# A nanobody against very-short-patch-repair endonuclease

The starting design was a 120-residue nanobody whose three binding loops (CDR1 to CDR3) and adjoining framework lay against a largely helical face of bacterial very-short-patch-repair endonuclease.

Target sequence: MTPPEARLWGCLKGGALGFKFRRQHSIGTYILDFYCAASRLAVEVDGARHGTPEQMAYDQRRTAWLEARGIAILRYPALSIRDNLDGVLAGIRAAASER

Starting nanobody: QVQLVESGGGLVQPGGSLRLSCAASGFTFSSSSMTWVRQAPGKGPEWIAVIYRDGDTSRTDSTKGRFTISRDNAKNTLYLQMTSLKPEDTALYYCAKFSYYRAFYQASYRGPGTQVTVSS

The predicted pose of the binder on its target:
């Protein structure tokens, strides 16, 4: 688990936002960084991965597959975890609450 | 169609106060969490505060408690009360509505913003 992922997990674990998240949740052929089953909400930290056409196509197919199953996905740059963690947590709580 | 329109910005002296408004339409305002974000020249966006659908709020520590978010569901309006304004608060302020598929900083559901300038 990368340092930004570990920092975010420290804030999500134990139902700290009022929602239970699991790490490294397997669904279909995909693995989600953090997943709240009650809200069908995935949250991911985007690292320095940069889009080849193949990677962008993979990410689009993955997002479409998840959306077709009613799963929302929020992606945050690692820099946002470092510099704007409170805003990230507010967004996660807002999204989970509205589902 | 979701529409958000901010107002209430302007030029104000240090120590002054402003109340920003965000008029909302095209969605069920009372069921949505709403947020304020600002962007200063040459900087990335900075989250300021959120008001959740149950009325609870959270705000960034960086403003040291000087800014208060509130809402009036009868008027479909979001507010940001700003006090003790400082030159570093100079920025474009905009409100945003979450989408289930987007982070705070995605523009699909934000307004064009209202400029706040704090200067002698």
């Amino acid at each position: 688990m990368t340092p930004p992922e570990a920092r975010l997990w420290g804030c999500l674990k134990g139902g700290a936002l009022g929602f239970k998240f699991r790490r490294q949740h397997s669904i279909g052929t995909y693995i989600l960084d953090f997943y709240c089953a009650a809200s069908r909400l995935a949250v991911e930290v985007d690292g320095a991965r940069h889009g080849t056409p193949e990677q962008m196509a993979y990410d689009q197919r993955r997002t479409a597959w998840l959306e077709a199953r009613g799963i929302a996905i929020l992606r945050y740059p690692a820099l946002s975890i470092r510099d704007n963690l409170d805003g990230v947590l507010a967004g996660i709580r807002a999204a989970a609450s509205e589902r | 169609q979701v529409q958000l329109v901010e107002s209430g910005g302007g030029l104000v002296q240090p120590g002054g106060s402003l109340r920003l408004s965000c008029a909302a339409s095209g969605f069920t305002f009372s069921s949505s969490s709403m947020t304020w974000v600002r962007q200063a020249p040459g900087k990335g966006p900075e989250w300021i505060a959120v008001i959740y659908r149950d009325g609870d709020t959270s705000r960034t520590d960086s403003t040291k408690g000087r800014f208060t978010i509130s809402r009036d569901n009868a008027k479909n309006t979001l507010y940001l009360q700003m006090t003790s304004l400082k030159p570093e608060d100079t920025a474009l302020y905009y409100c945003a509505k979450f989408s289930y598929y987007r982070a705070f900083y995605q523009a699909s559901y934000r307004g064009p913003g209202t400029q706040v300038t704090v200067s002698s």

Numbering runs sequentially along each chain and follows no antibody scheme. Binder Trp47, Val50, Tyr52, Phe98 and Phe104 gathered over target Gly87, Ala90, Gly91 and Ala94, whose small size lets bulky side chains approach the helix closely. Around this patch, binder Ser33 and Asp56 engaged target Glu98 and Arg93, respectively.

All structures and outcomes here came from computation, and none was measured in an experiment.

## 1. p.Ser33Tyr/p.Asp56Gln

Against the starting design, the p.Ser33Tyr/p.Asp56Gln variant was predicted to be a much weaker binder. Ser33 had hydrogen-bonded to target Glu98, and Asp56 had formed a salt bridge with target Arg93. The variant could not be placed reliably, so crowding by tyrosine and loss of the charge pair were only possible explanations.

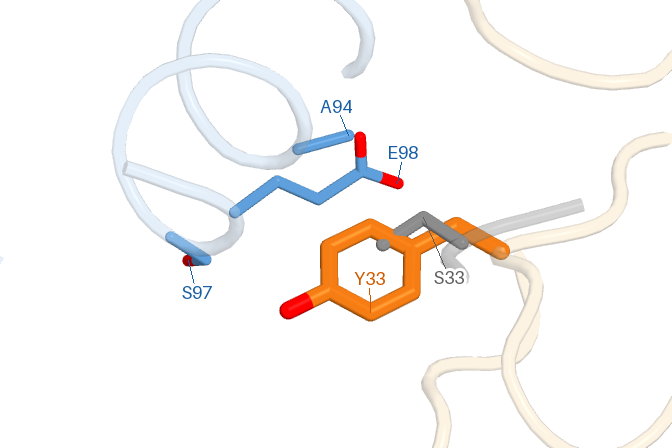
The p.Ser33Tyr swap, with the old side chain gray, the new one orange, and target Ala94, Ser97 and Glu98 blue. Only one of the repeated predictions is pictured each time, with dashes for its possible hydrogen bonds; the text goes by what most predictions agree on, which may be fewer bonds.

## 2. p.Ser33His/p.Tyr101Arg

Carrying p.Ser33His/p.Tyr101Arg, the modelled complex appeared about as stable as the start, which remained the working design. Histidine traded serine's hydrogen bonds to target Glu98 for bonds to target Ser97 and the Ala94 backbone. Arg101 lost tyrosine's contacts with target Glu67 and Ala72, but binder Tyr100 reached that alanine and binder Arg53 bonded to the target's Ser97 backbone. Gains and losses may have cancelled.

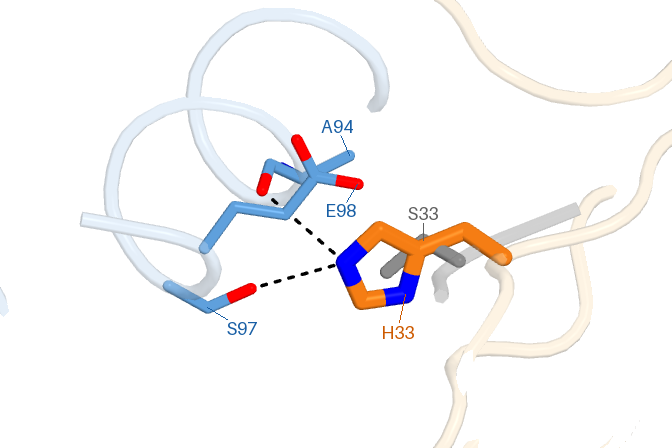
The p.Ser33His swap beside target Ala94, Ser97 and Glu98.

## 3. p.Tyr52Asn/p.Tyr100Phe

Predicted affinity for p.Tyr52Asn/p.Tyr100Phe showed a steep decline from the working design. Tyr52 had covered target Ala90, Arg93 and Ala94, while Tyr100 had hydrogen-bonded to the target's Glu98 backbone. No dependable arrangement emerged. Losing either the broad ring at 52 or the hydroxyl at 100 could have mattered.

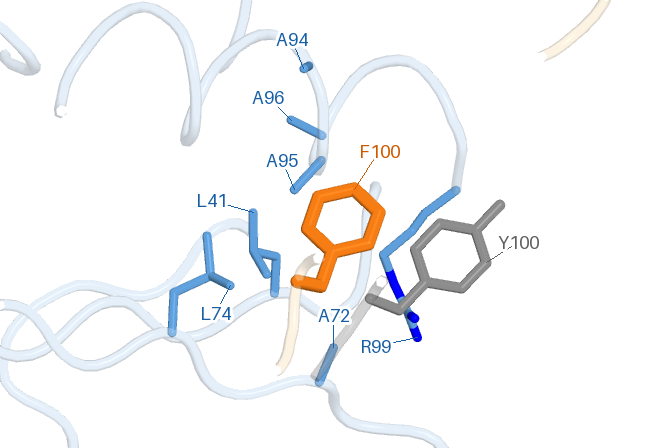
The p.Tyr100Phe swap, overlaid on the earlier pose, near target Ala72, Ala95 and Arg99.

## 4. p.Ser32Lys/p.Asp54Tyr

The p.Ser32Lys/p.Asp54Tyr swaps were expected to render the nanobody less potent at binding. Ser32 had only grazed target Glu98, and Asp54 target Arg93. Such marginal contacts did not explain the decline, and the variant's placement was uncertain.

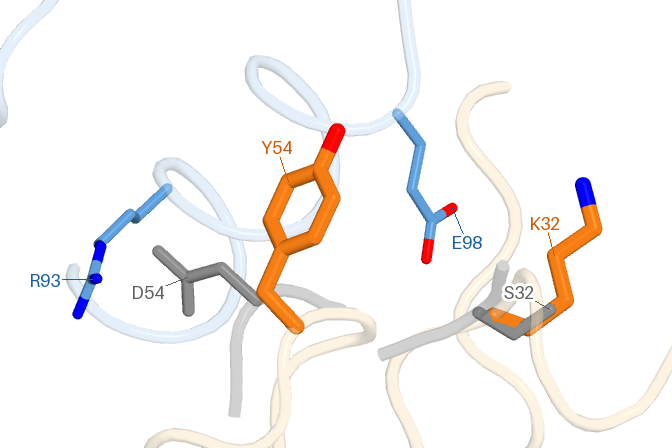
The p.Ser32Lys/p.Asp54Tyr swaps with target Arg93 and Glu98.

## 5. p.Tyr52Phe/p.Arg53Phe

Once p.Tyr52Phe/p.Arg53Phe was in the sequence, computed affinity was far lower. Tyr52 had rested on target Ala90, Arg93 and Ala94, with Arg53 brushing target Ser97 and Glu98. The new contacts could not be established, but a nonpolar ring at 53 may have suited that polar, acidic edge less well than arginine.

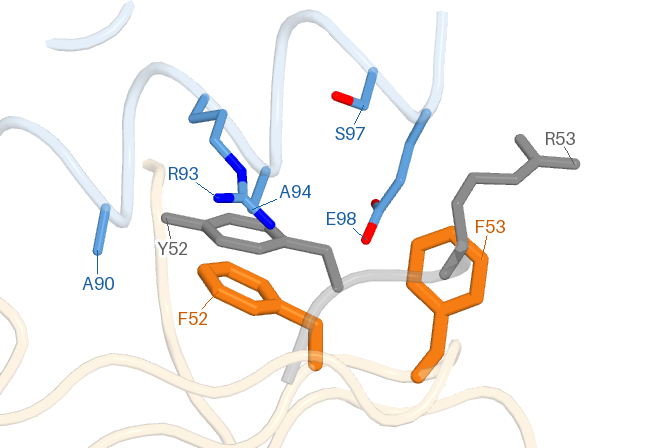
The p.Tyr52Phe/p.Arg53Phe swaps along target Ala90, Arg93, Ala94, Ser97 and Glu98.

## 6. p.Phe98Trp/p.Tyr101Phe

When p.Phe98Trp/p.Tyr101Phe entered the binder, predicted affinity fell. Phe98 had lain against target Gly91 and Ala94, and Tyr101 against target Glu67 and Ala72. Tryptophan may have been too large so near the helix, although without a trustworthy structure the missing hydroxyl at 101 was also a candidate.

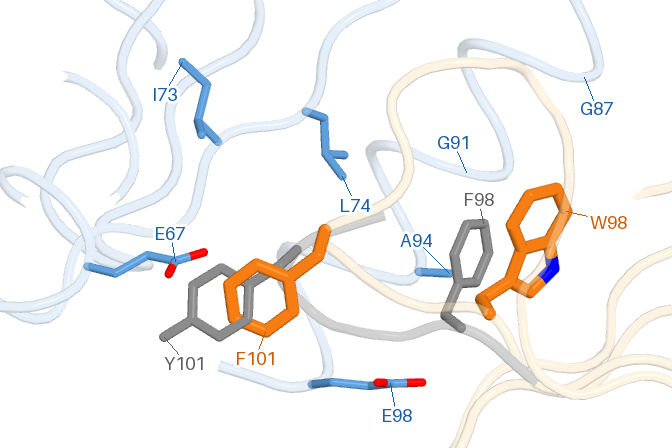
The p.Phe98Trp/p.Tyr101Phe swaps near target Glu67, Gly91 and Ala94.

## 7. p.Ser33Ala/p.Phe98Tyr

Versus the working design, p.Ser33Ala/p.Phe98Tyr was predicted to bind about equally well, and it was not retained. Ala33 lost serine's side-chain hydrogen bond to target Glu98 but kept the backbone bond and its contact with target Ala94. Tyr98 added target Ala90 to the surface phenylalanine had covered. Either the serine hydroxyl mattered little or the extra packing offset its loss.

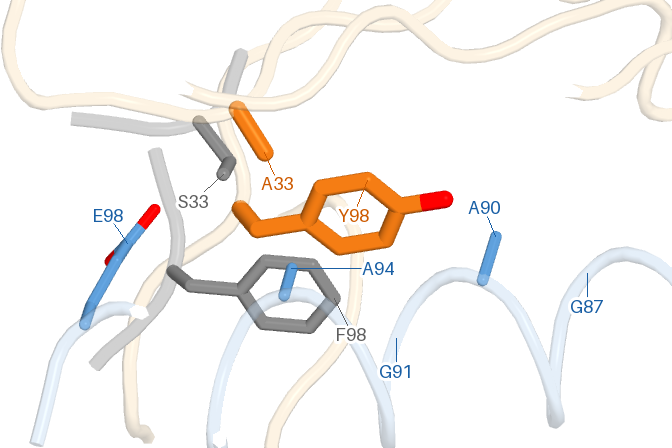
The p.Ser33Ala/p.Phe98Tyr swaps with target Ala90, Gly91, Ala94 and Glu98.

## 8. p.Tyr100Arg/p.Ser108Gly

With p.Tyr100Arg/p.Ser108Gly, the modelled complex appeared more stable, and this variant became the working design. The local contacts did not explain why. Arg100 gave up tyrosine's packing and hydrogen bond at target Glu98 and sat near the like charge of target Arg99, while position 108 made no lasting contact before or after. Elsewhere, binder Pro45 and Trp47 gained backbone hydrogen bonds to target Asn84, suggesting a better-seated framework.

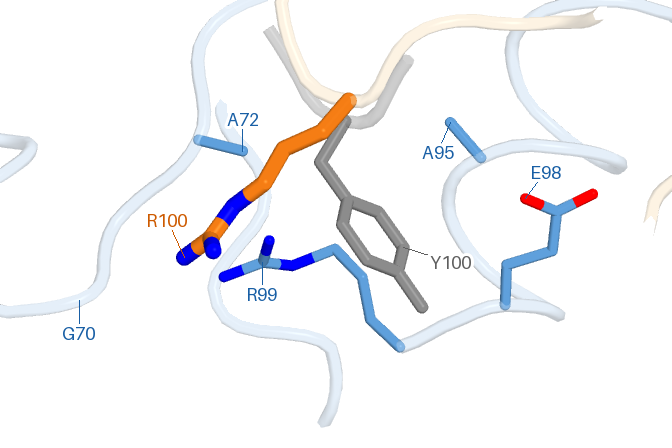
The p.Tyr100Arg swap near target Ala72, Ala95, Glu98 and Arg99.

## 9. p.Val50Asp/p.Tyr105Arg

The affinity prediction for p.Val50Asp/p.Tyr105Arg was a large decline from the new working design. Val50 had touched target Ala90, while Tyr105 had leaned on target Tyr76 and hydrogen-bonded to target Ser80. The variant found no reliable orientation. Both swaps put charges at packing sites, where shedding water was probably costly.

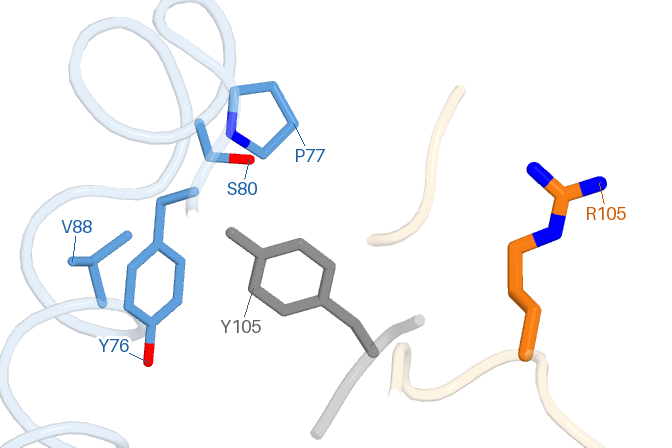
The p.Tyr105Arg swap, overlaid on the earlier pose, with target Tyr76, Pro77, Ser80 and Val88.

## 10. p.Ser33Ala/p.Gln106Phe

The p.Ser33Ala/p.Gln106Phe swaps were predicted to make binding more potent, and both were carried forward. Ala33 rested on target Ala94 in place of serine's bonds to target Glu98. Phe106 exchanged glutamine's hydrogen bond to the target's Arg75 backbone for contact with target Pro77, and binder Phe98 reached target Ala90. Added nonpolar packing plausibly outweighed the lost polar bonds.

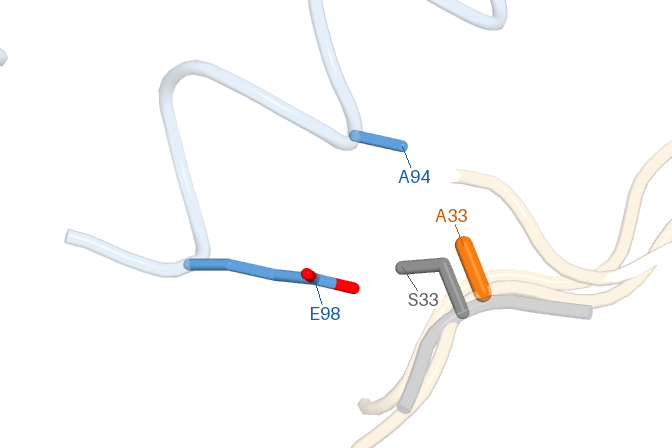
The p.Ser33Ala swap beside target Ala94 and Glu98.

## 11. p.Arg100Trp/p.Tyr105Asn

With p.Arg100Trp/p.Tyr105Asn in place, expected affinity was much lower. In the working design, Arg100 now hydrogen-bonded to the backbone of target Ser39, Arg40 and Ala95, whereas Tyr105 merely skimmed target Ser80. The variant's geometry was unresolved, but tryptophan, with one side-chain donor, was unlikely to reproduce arginine's network.

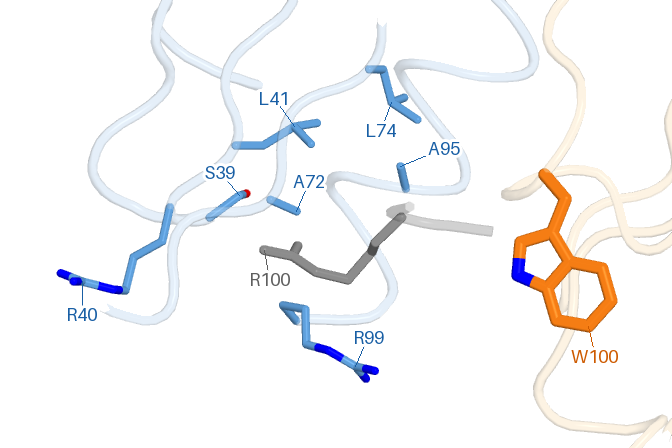
The p.Arg100Trp swap, overlaid on the earlier pose, among target Ser39, Arg40, Ala95 and Arg99.

## 12. p.Asp56Trp/p.Phe106Met

On introducing p.Asp56Trp/p.Phe106Met, computed affinity dropped sharply. Asp56 had paired with target Arg93, and Phe106 had met target Pro77. No convincing complex was obtained. As in variant 1, removal of the salt-bridging carboxylate accompanied a large loss, though each time a second swap could have contributed.

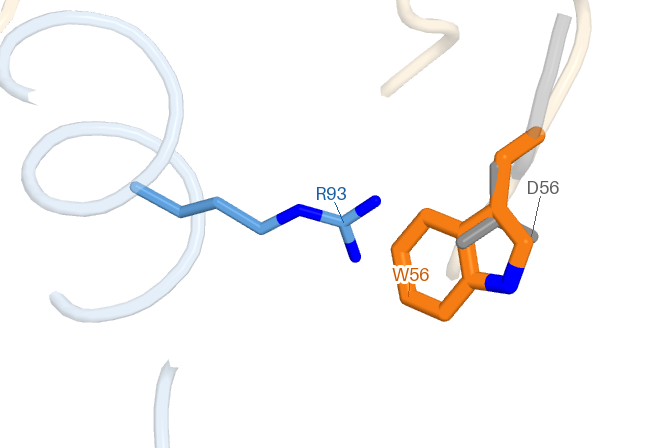
The p.Asp56Trp swap, overlaid on the earlier pose, beside target Arg93.

## 13. p.Tyr52Phe/p.Phe98Tyr

Compared with the working design, p.Tyr52Phe/p.Phe98Tyr was predicted to be the stronger binder and replaced it. Both rings kept their partners: target Ala90, Arg93 and Ala94 for position 52, and target Ala90, Gly91 and Ala94 for 98. Binder Phe106 gained contact with target Ser80. Removing one hydroxyl and adding another may have refined the fit. The tolerance of Phe52 here also cast suspicion on p.Arg53Phe in variant 5.

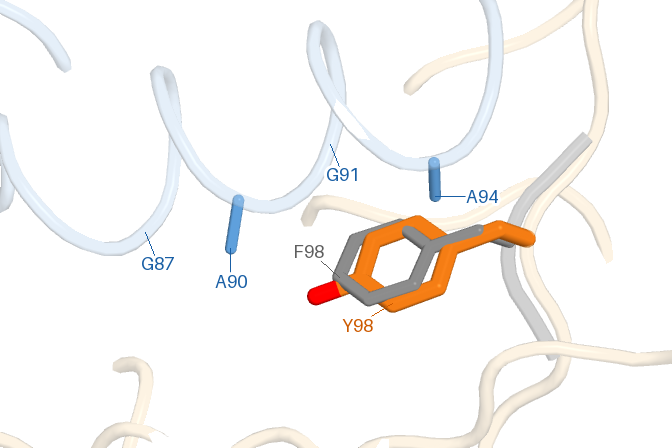
The p.Phe98Tyr swap against target Gly87, Ala90, Gly91 and Ala94.

## 14. p.Phe52Tyr/p.Arg102Asn

Bearing p.Phe52Tyr/p.Arg102Asn, the computed complex appeared less stable. Tyr52 kept the same partners, and position 102 stayed in faint contact around target Leu74. Binder Ala33 gained a backbone bond to target Glu98, but binder Tyr98 lost target Ala90 and binder Arg100 lost its bonds to target Ser39 and Arg40. The cost therefore seemed indirect.

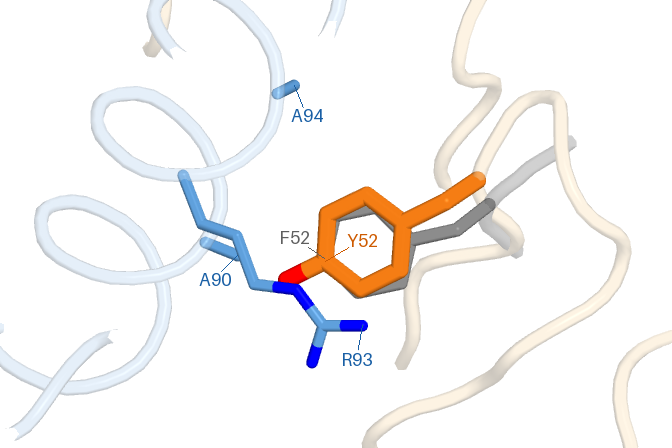
The p.Phe52Tyr swap against target Ala90, Arg93 and Ala94.

## 15. p.Ser99Gly/p.Phe106Tyr

For p.Ser99Gly/p.Phe106Tyr, modelled affinity registered a large decline. Phe106 had by now nestled among target Ser80, Asn84, Gly87 and Val88; tyrosine touched only the glycine and hydrogen-bonded to the asparagine. Gly99 lost serine's light contact with target Leu74 and Ala95. Binder Trp47 lost its bond to target Asn84, and the rings at 52 and 98 left target Ala90. The added hydroxyl, a more flexible loop, or both may have disturbed the core.

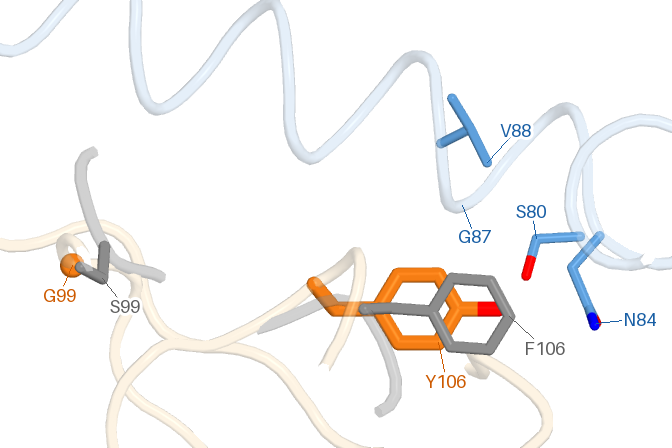
The p.Ser99Gly/p.Phe106Tyr swaps with target Ser80, Asn84, Gly87 and Val88.

## 16. p.Tyr98Ile/p.Ser99Ala

The p.Tyr98Ile/p.Ser99Ala swaps were expected to leave the nanobody far less potent at binding. Tyr98 had spanned target Ala90, Gly91 and Ala94, while Ser99 had hardly engaged the target. The variant could not be positioned with confidence, but branched isoleucine probably matched this shallow surface less well than a flat ring.

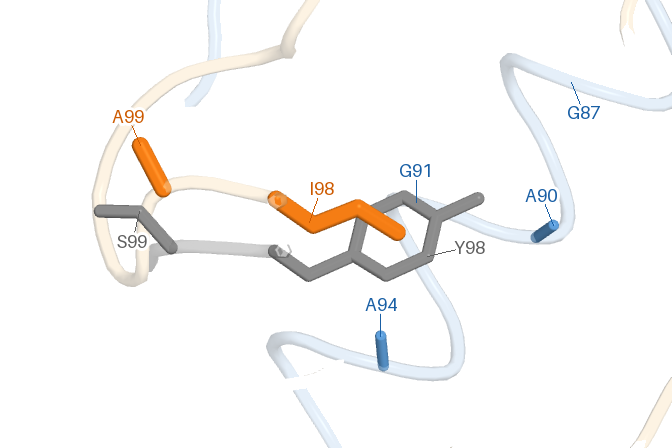
The p.Tyr98Ile/p.Ser99Ala swaps near target Gly87, Ala90, Gly91 and Ala94.

## 17. p.Tyr98Leu/p.Arg100Gln

Once the sequence included p.Tyr98Leu/p.Arg100Gln, predicted affinity was far lower. The swaps removed both the ring over target Gly91 and the arginine that bonded to target Ser39, Arg40 and Ala95. Their new contacts were uncertain. Leucine lacks a flat face, and the shorter glutamine may have been unable to bridge those backbone groups.

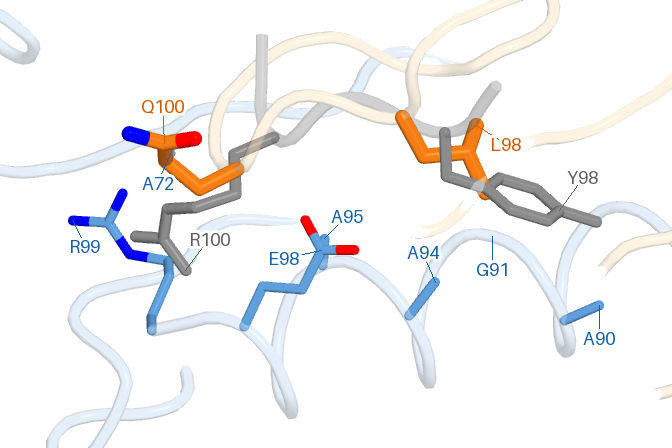
The p.Tyr98Leu/p.Arg100Gln swaps near target Gly91, Ala94, Ala95 and Arg99.

## 18. p.Asp54Lys/p.Arg102Gly

When p.Asp54Lys/p.Arg102Gly was introduced, computed affinity fell steeply. The slight contacts of Asp54 with target Arg93 and of Arg102 with target Leu74 vanished, and the nanobody shifted. Binder Arg100 gained a salt bridge to target Glu67 but lost its bond to target Ser39, while binder Phe52 and Tyr98 slipped off target Ala90. Charge reversal near an arginine or a looser CDR3 might have caused the movement.

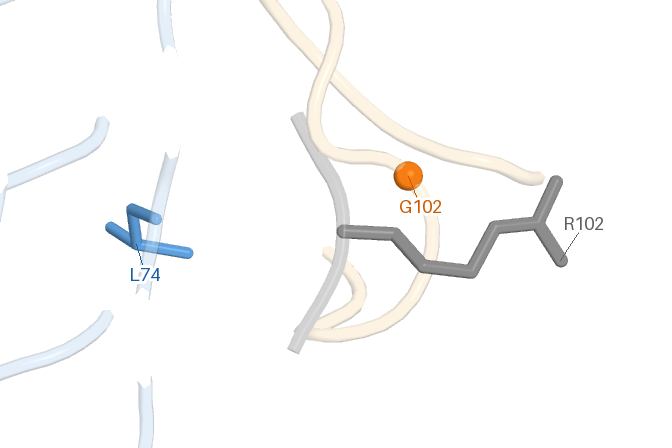
The p.Arg102Gly swap beside target Leu74.

## The resulting design

Variant 13 was the best overall, with a confidently modelled interface and far stronger predicted binding than the start. It carried p.Ser33Ala/p.Tyr52Phe/p.Phe98Tyr/p.Tyr100Arg/p.Gln106Phe/p.Ser108Gly.

Final nanobody: QVQLVESGGGLVQPGGSLRLSCAASGFTFSSSAMTWVRQAPGKGPEWIAVIFRDGDTSRTDSTKGRFTISRDNAKNTLYLQMTSLKPEDTALYYCAKYSRYRAFYFAGYRGPGTQVTVSS

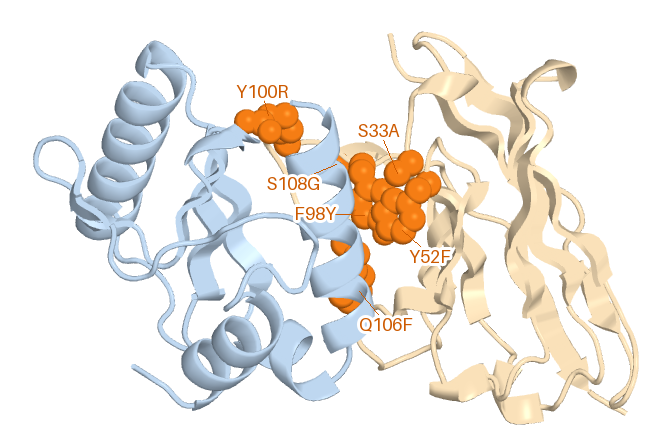
The whole final complex, with the target pale blue, the binder pale orange and side chains that differ from the start as orange spheres.

## What this target wants from a binder

Because swaps came in pairs, preferences at single positions remain inferences. The predictions favored a largely nonpolar cover over the target helix from Gly87 to Ala94, built from binder Trp47, Val50, Phe52 and Tyr98, with Phe106 extending it toward target Ser80 and Val88. Alanine sufficed at binder position 33.

Around that core, they favored an acidic residue at 56 facing target Arg93, and arginines at 53 and 100 donating hydrogen bonds to target backbone, the latter despite a nearby positive charge. Binder Tyr101, on target Glu67 and Ala72, and binder Ala103, on target Tyr76, completed the rim.

The predictions disfavored variants with a charge at 50, no ring at 52, no carboxylate at 56, or tryptophan or an aliphatic side chain at 98. The same held for those that replaced Arg100 or Phe106 or put glycine at 99 or 102. In these models, a new polar contact did not rescue a variant whose central rings had lifted from target Ala90.